# Fitting a minibinder to RuvC

Look first at a single glutamine, standing on a target helix where several binder side chains meet. It belongs to the crossover junction endodeoxyribonuclease RuvC from Chloroflexota, and our binder is a small protein of 78 residues.

The target sequence: MMILGVDPGTIKMGYSLLEIQEGRMSLEDYGTVFLPAKMNIDMRLYQMHSHIMNMINIFRPECVCVEEPFLGSGSKQFVKSTLAIGQAQGAVLIAAASAKIPVSRYTPSKIKSSVVGYGNASKEAVQDVVFNLFGIKDSPSDDATDAIAIAVCHALSSRAQETIENRIIN

The starting binder: MRRLRLSPEAREWLERNPYPPGGPHKFRAINAFVAELLALISDAEGQEEVSQAVIDLMERKGGSVTLEDVVAAVEALQ

Here is the predicted structure of the unmutated complex.
Amino acid sequence: MMILGVDPGTIKMGYSLLEIQEGRMSLEDYGTVFLPAKMNIDMRLYQMHSHIMNMINIFRPECVCVEEPFLGSGSKQFVKSTLAIGQAQGAVLIAAASAKIPVSRYTPSKIKSSVVGYGNASKEAVQDVVFNLFGIKDSPSDDATDAIAIAVCHALSSRAQETIENRIIN
Amino acid sequence: MRRLRLSPEAREWLERNPYPPGGPHKFRAINAFVAELLALISDAEGQEEVSQAVIDLMERKGGSVTLEDVVAAVEALQ
């Protein structure tokens, strides 16, 4: 089972390719794709979509996983940032739909509770768990780390659901 | 015809190629290389040409794409 985790932004996108085989998780790849920051947003989103399509075609993931956008009350700055993230997520959703790959969305607290064990964990606590889990020593970007955490959250949530459904066997 | 123009620093960096070819996580290496190259390009059209060339190359070669392929594709834009 291959999982594509995506942490999309307007100038960069974190990604992770997590394989689950025989109950073991392995990172096949992870990193950050940078988009041309001097291009207009519509062209950047188009190139983001193209990168995701390339990853889907190369790795054939069974699911694409993203974080749910945070919708808070706030300043005009916060609202604009939230809208921009929503636009970036739209490019991910369109790519997954065109490839007929299901999308799973997870709240920030669900991701944190799945990875660390509690929903109000710090970003550093999430990073520490991810780095130790996969033996990561090169300090990848926050976007890459977030994309790994999203994929791990899906992997753990799918395993828990499978265990519940298989309890009749045992 | 548009020609990509790299500063002397960008050309020297490209020739050094800080990422080895092949190995585990090669798409991470390709994406890191492209990110550093994009930061050295001052104009929007140059950034667009590089980014699109890499996208088109990865579409053509899929999993067989190498960092050497990416370098050659960028050099062909000059």

That glutamine is target Q47. The site extends from its helix across a loop, L35 to M39, and onto strands carrying Y15 and E28 to F34. The binder lays its second helix against the strands and its third against the loop and helix.

All structures here are computed, and every effect comes from comparing predicted interfaces, not from measurement. Each candidate is made from, and judged against, the best design so far, which we call the parent sequence.

## I55->H

We begin in the binder's third helix, where I55 lies against target Q47, S50 and H51 and makes a backbone hydrogen bond to N54. Histidine here brings a large predicted loss. The candidate has no reliable placement on the target, perhaps because a polar ring cannot reproduce isoleucine's compact, nonpolar fit.

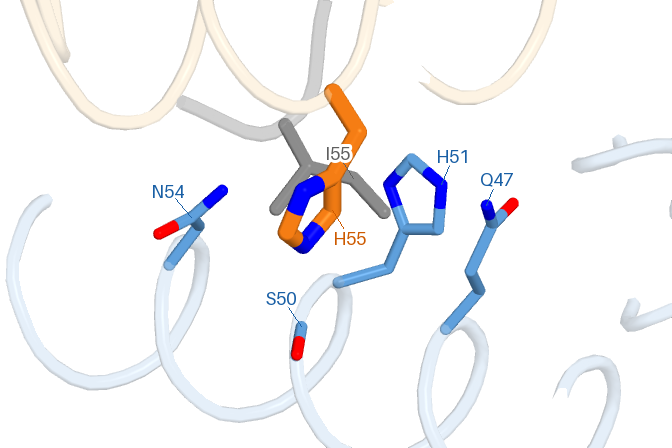
Binder I55->H beside target Q47, S50, H51 and N54, with the old side chain gray, the new one orange and target residues blue. These views use one predicted model apiece and draw its polar contacts as dashes; the discussion ignores those that don't recur across predictions.

## E48->Y

On the same helix, binder E48 rests against target M39. With tyrosine, the modelled interaction gets stronger, and this becomes the parent sequence. The new residue touches target M39, M43 and Q47, adding a backbone hydrogen bond to Q47, while binder A44 now reaches M39 too. An aromatic ring probably suits these methionines better than a carboxylate does.

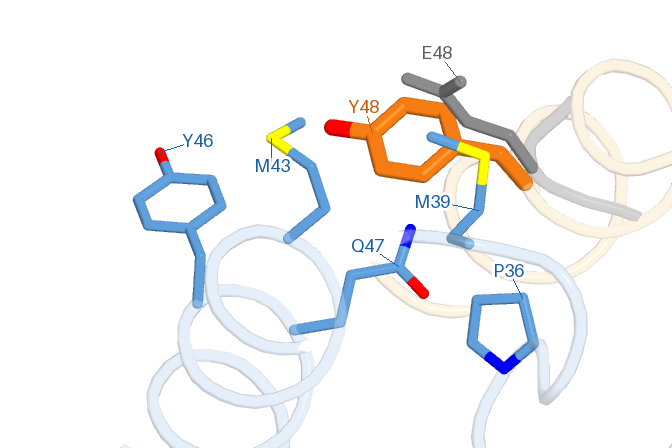
Binder E48->Y among target P36, M39, M43, Y46 and Q47.

## R28->H, Q52->T and M58->S

Binder R28 lies over target Y30 and G31, with a backbone hydrogen bond to Y15 and a salt bridge to D138. Binder Q52 hydrogen-bonds to target Q47, and binder M58 grazes target N54 and I58.

Together, the changes are predicted to diminish binding, so we drop them. Threonine keeps its hydrogen bond and serine brushes target N54, but histidine finds no lasting contact. Binder A44 and Y48 also lose their recent links to target M39 and, through the backbone, Q47. Losing arginine's reach is a plausible cause, though it is not isolated.

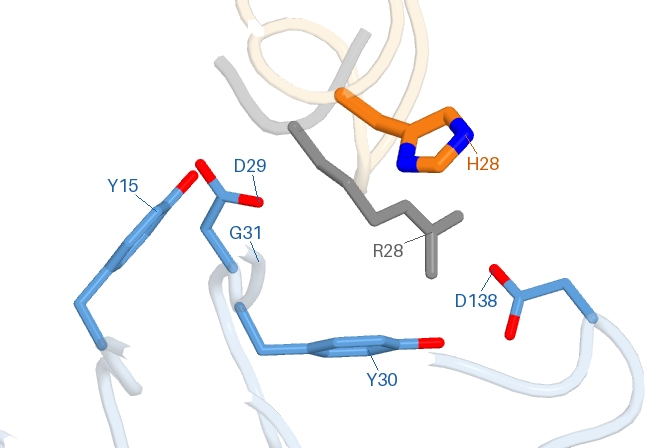
Binder R28->H near target Y15, D29, Y30, G31 and D138.

## L38->K

Binder L38, in the second helix, only skims target F34, L35 and P36. Lysine is predicted to destabilize the complex severely and is set aside. It does hydrogen-bond to the backbone of target F34, and binder Y48 gains contacts, but binder Q47 loses its hydrogen bonds to the target loop. A charge beside this nonpolar stretch may disturb how the binder sits.

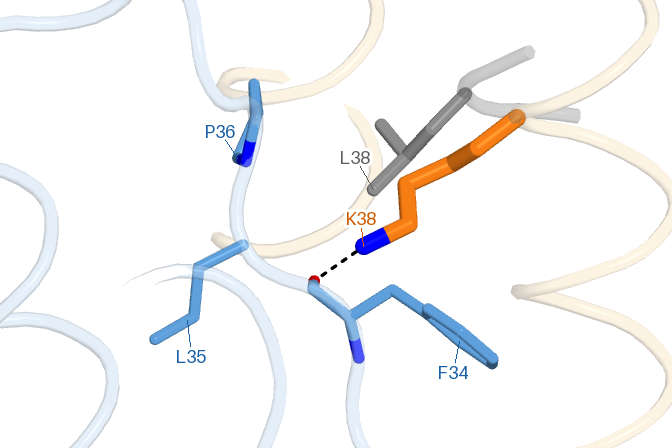
Binder L38->K next to target F34, L35 and P36.

## K26->Q, Y48->R and E59->H

Binder K26 and E59 lightly touch target D29 and N54, respectively, while binder Y48 covers target M39, M43 and Q47. This candidate comes with a predicted loss, and the parent sequence stays.

Arginine retains only target M39, glutamine makes no consistent contact, and histidine still brushes target N54. The reduced coverage at position 48 fits a preference for tyrosine, but the other changes may contribute.

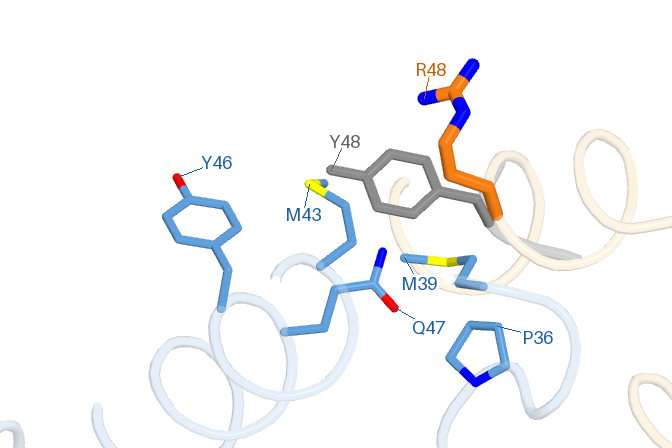
Binder Y48->R among target P36, M39, M43, Y46 and Q47.

## I55->S

Now back to binder I55, seated against target Q47, S50 and H51. The modelled interaction gets much weaker with serine, and no dependable arrangement emerges. Since both a small polar group and a polar ring fare badly, the position likely needs nonpolar bulk. Isoleucine stays.

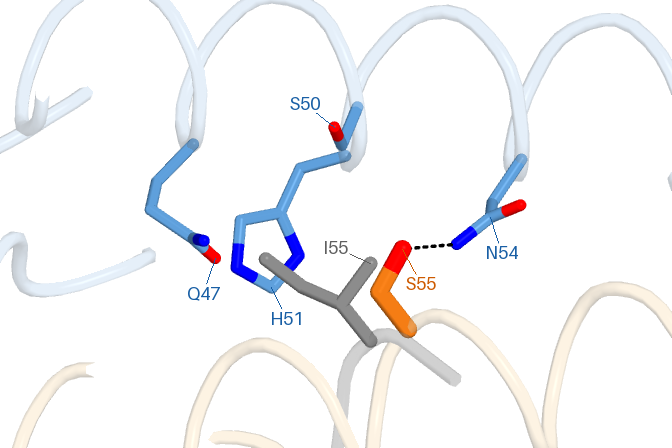
Binder I55->S facing target Q47, S50, H51 and N54.

## D43->W

Binder D43 sits in a loop, just within reach of target K38. Tryptophan is predicted to be very harmful, leaving the binder's position uncertain, and we discard it. The change removes a negative charge near a lysine and adds considerable bulk to a short loop; either could matter.

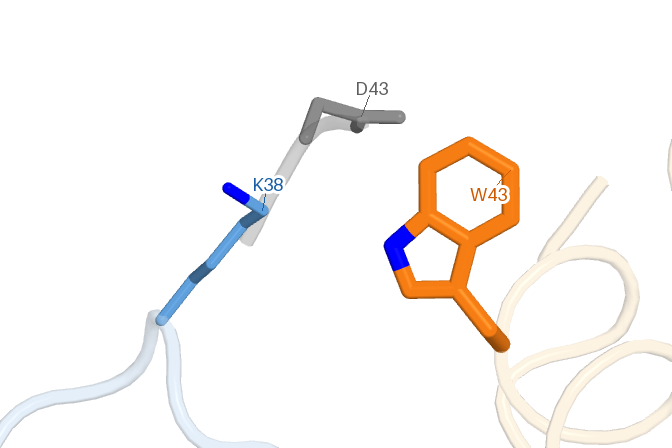
Binder D43->W, overlaid on the parent pose near target K38.

## V54->I

Binder V54, in the third helix, has no regular contact with the target. Adding a carbon to make isoleucine is predicted to diminish binding, so valine remains. Isoleucine makes no regular contact either, and the interface does not explain the result.

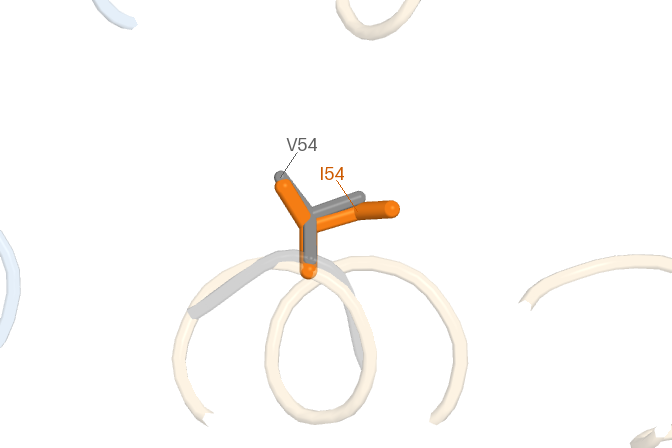
Binder V54->I, with no target residue close enough to draw.

## L38->T, Q47->L and G63->S

The binder has its own Q47, which lies against target P36 and K38 and hydrogen-bonds to the backbone of A37 and K38. Binder L38 skims target F34 to P36, and binder G63 grazes target I58.

The predicted loss is large, and the changes are dropped. None of the new residues holds a contact, and binder S51 lets go of target P36 and Q47. Leucine cannot replace glutamine's side-chain hydrogen bonds, a likely contributor that we cannot separate from the rest.

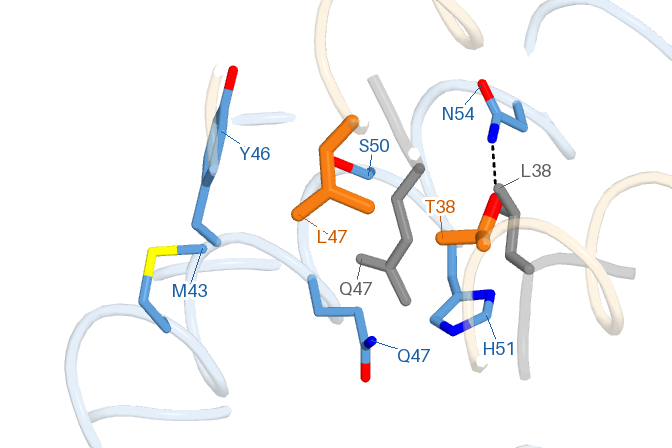
Binder Q47->L and L38->T, with the old binder overlaid on the new pose, near target M43, Y46, Q47, S50, H51 and N54.

## F27->E, Y48->W and G62->I

Binder F27 contacts target D29, I58 and F59, with a backbone hydrogen bond to D29. Binder Y48 covers target M39, M43 and Q47, and binder G62 just meets target I58.

This combination is predicted to destabilize the complex greatly, and we leave it behind. No trustworthy pose remains. Glutamate would put a negative charge beside an aspartate and a nonpolar patch, but either larger side chain might also interfere.

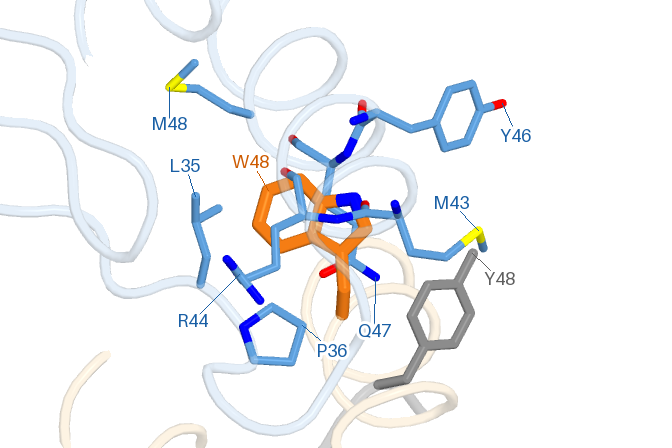
Binder Y48->W, overlaid on the parent pose near target L35, P36, M43, Y46 and Q47.

## A44->I

Early in the third helix, binder A44 nestles against target K38 and M39. With isoleucine, the modelled interaction gets far weaker, so we keep alanine. Both contacts survive and binder S42 gains a backbone hydrogen bond to target K38, but binder Y48 loses its own to target Q47. Extra bulk may shift the helix, although these modest differences hardly account for so large an effect.

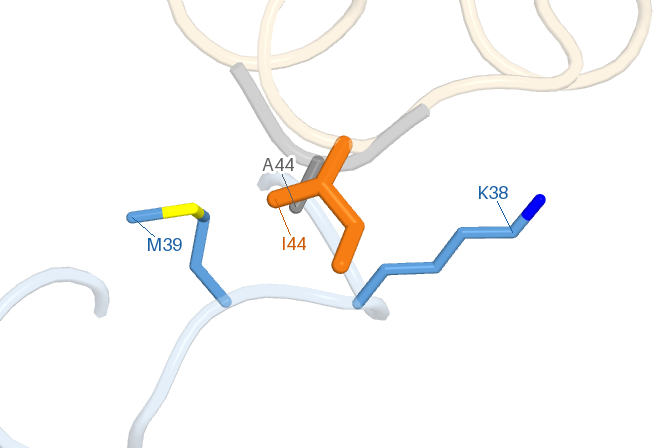
Binder A44->I against target K38 and M39.

## S42->D

Binder S42 is a loop residue in slight contact with target K38. Aspartate is predicted to be helpful and enters the parent sequence. The contact stays slight, so it offers little explanation. Attraction to the lysine is possible, though no salt bridge appears.

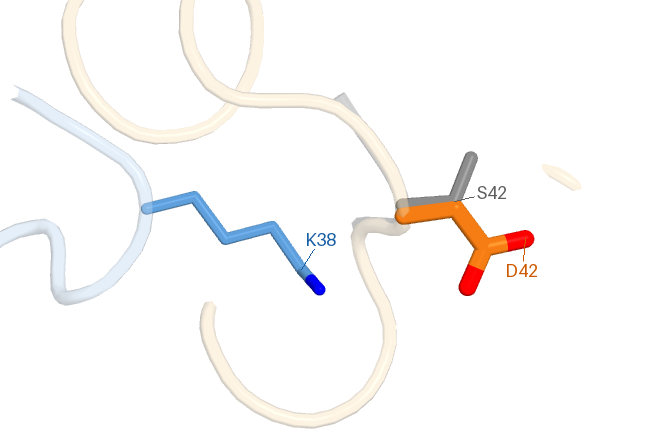
Binder S42->D near target K38.

## M58->I

Binder M58 grazes target N54 and I58. Isoleucine produces a large predicted loss, with no convincing placement, and methionine stays. A branched, less flexible side chain may fit poorly in these particular surroundings.

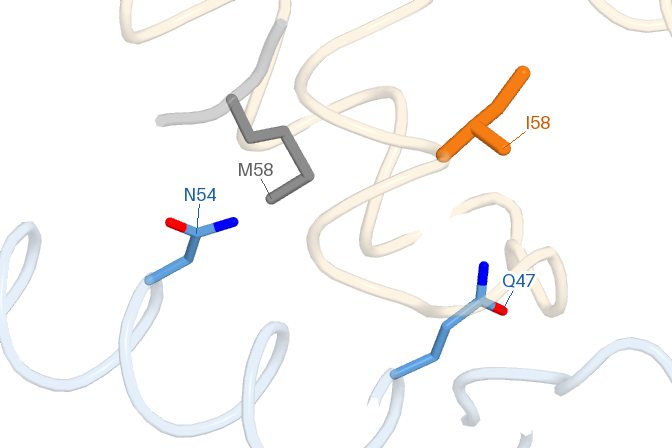
Binder M58->I, overlaid on the parent pose near target Q47 and N54.

## F27->L, A35->G and M58->I

Binder F27 contacts target D29, I58 and F59, binder A35 rests on target F34, and binder M58 grazes target N54 and I58. The set is predicted to boost binding, and all three changes join the parent sequence.

Leucine keeps target F59 and the backbone hydrogen bond to D29, glycine only brushes target F34, and isoleucine settles against target N54. Binder R28 gives up its hydrogen bond to target Y30 and moves its salt bridge from D138 to D29.

Remember that M58->I alone is predicted to be very harmful. The smaller residues at binder positions 27 and 35 may make room for it, but no single change can claim the gain.

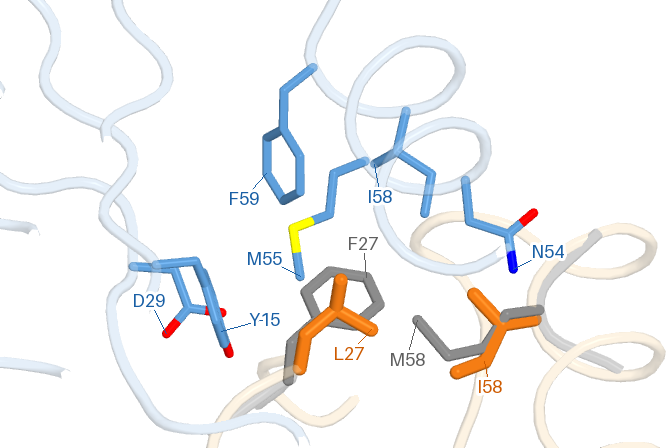
Binder F27->L and M58->I among target Y15, D29, N54, M55, I58 and F59.

## G35->L, A44->L and G63->L

Binder G35 brushes target F34, binder A44 sits against target K38 and M39, and binder G63 grazes target I58. Leucines at all three are predicted to diminish binding sharply and are not kept. The candidate has no well-defined pose. Crowding is a reasonable guess, consistent with A44->I, though we cannot say where it arises.

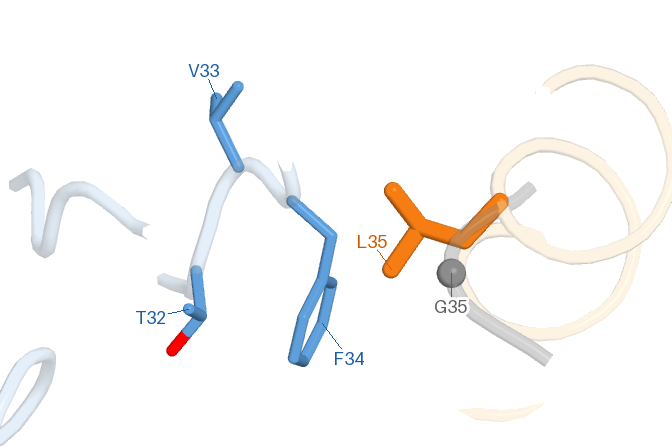
Binder G35->L, overlaid on the parent pose near target T32, V33 and F34.

## What this target wants

The best design carries F27->L, A35->G, S42->D, E48->Y and M58->I. It shows a large predicted gain over the start, with a confidently modelled interface.

Its sequence: MRRLRLSPEAREWLERNPYPPGGPHKLRAINAFVGELLALIDDAEGQYEVSQAVIDLIERKGGSVTLEDVVAAVEALQ

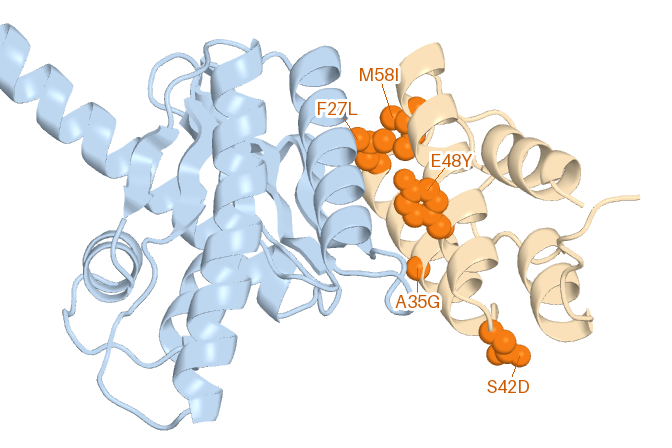
The final complex, with the target pale blue, the binder pale orange and side chains that differ from the start as orange spheres.

Along the target helix, the predictions favor isoleucine at binder position 55 and tyrosine at 48, where it covers target M39 and M43. Binder S51 and Q52 supply hydrogen bonds to target Q47, the glutamine we began with.

At the target loop, they favor a small residue at binder position 44, aspartates at 42 and 43, and leucine over lysine at 38. Binder Q47 provides hydrogen bonds to that loop's backbone.

Across the strands, the favored design has binder K26 and R28 pairing with target E28 and D29, binder N31 hydrogen-bonding to target Y15, and nonpolar binder L27 reaching target F59.

The predictions argue against polar replacements at binder position 55, bulk at 43 or 44, and even a small enlargement at 54. They support isoleucine at 58 only in the company of binder L27 and G35, so judge such changes as a set.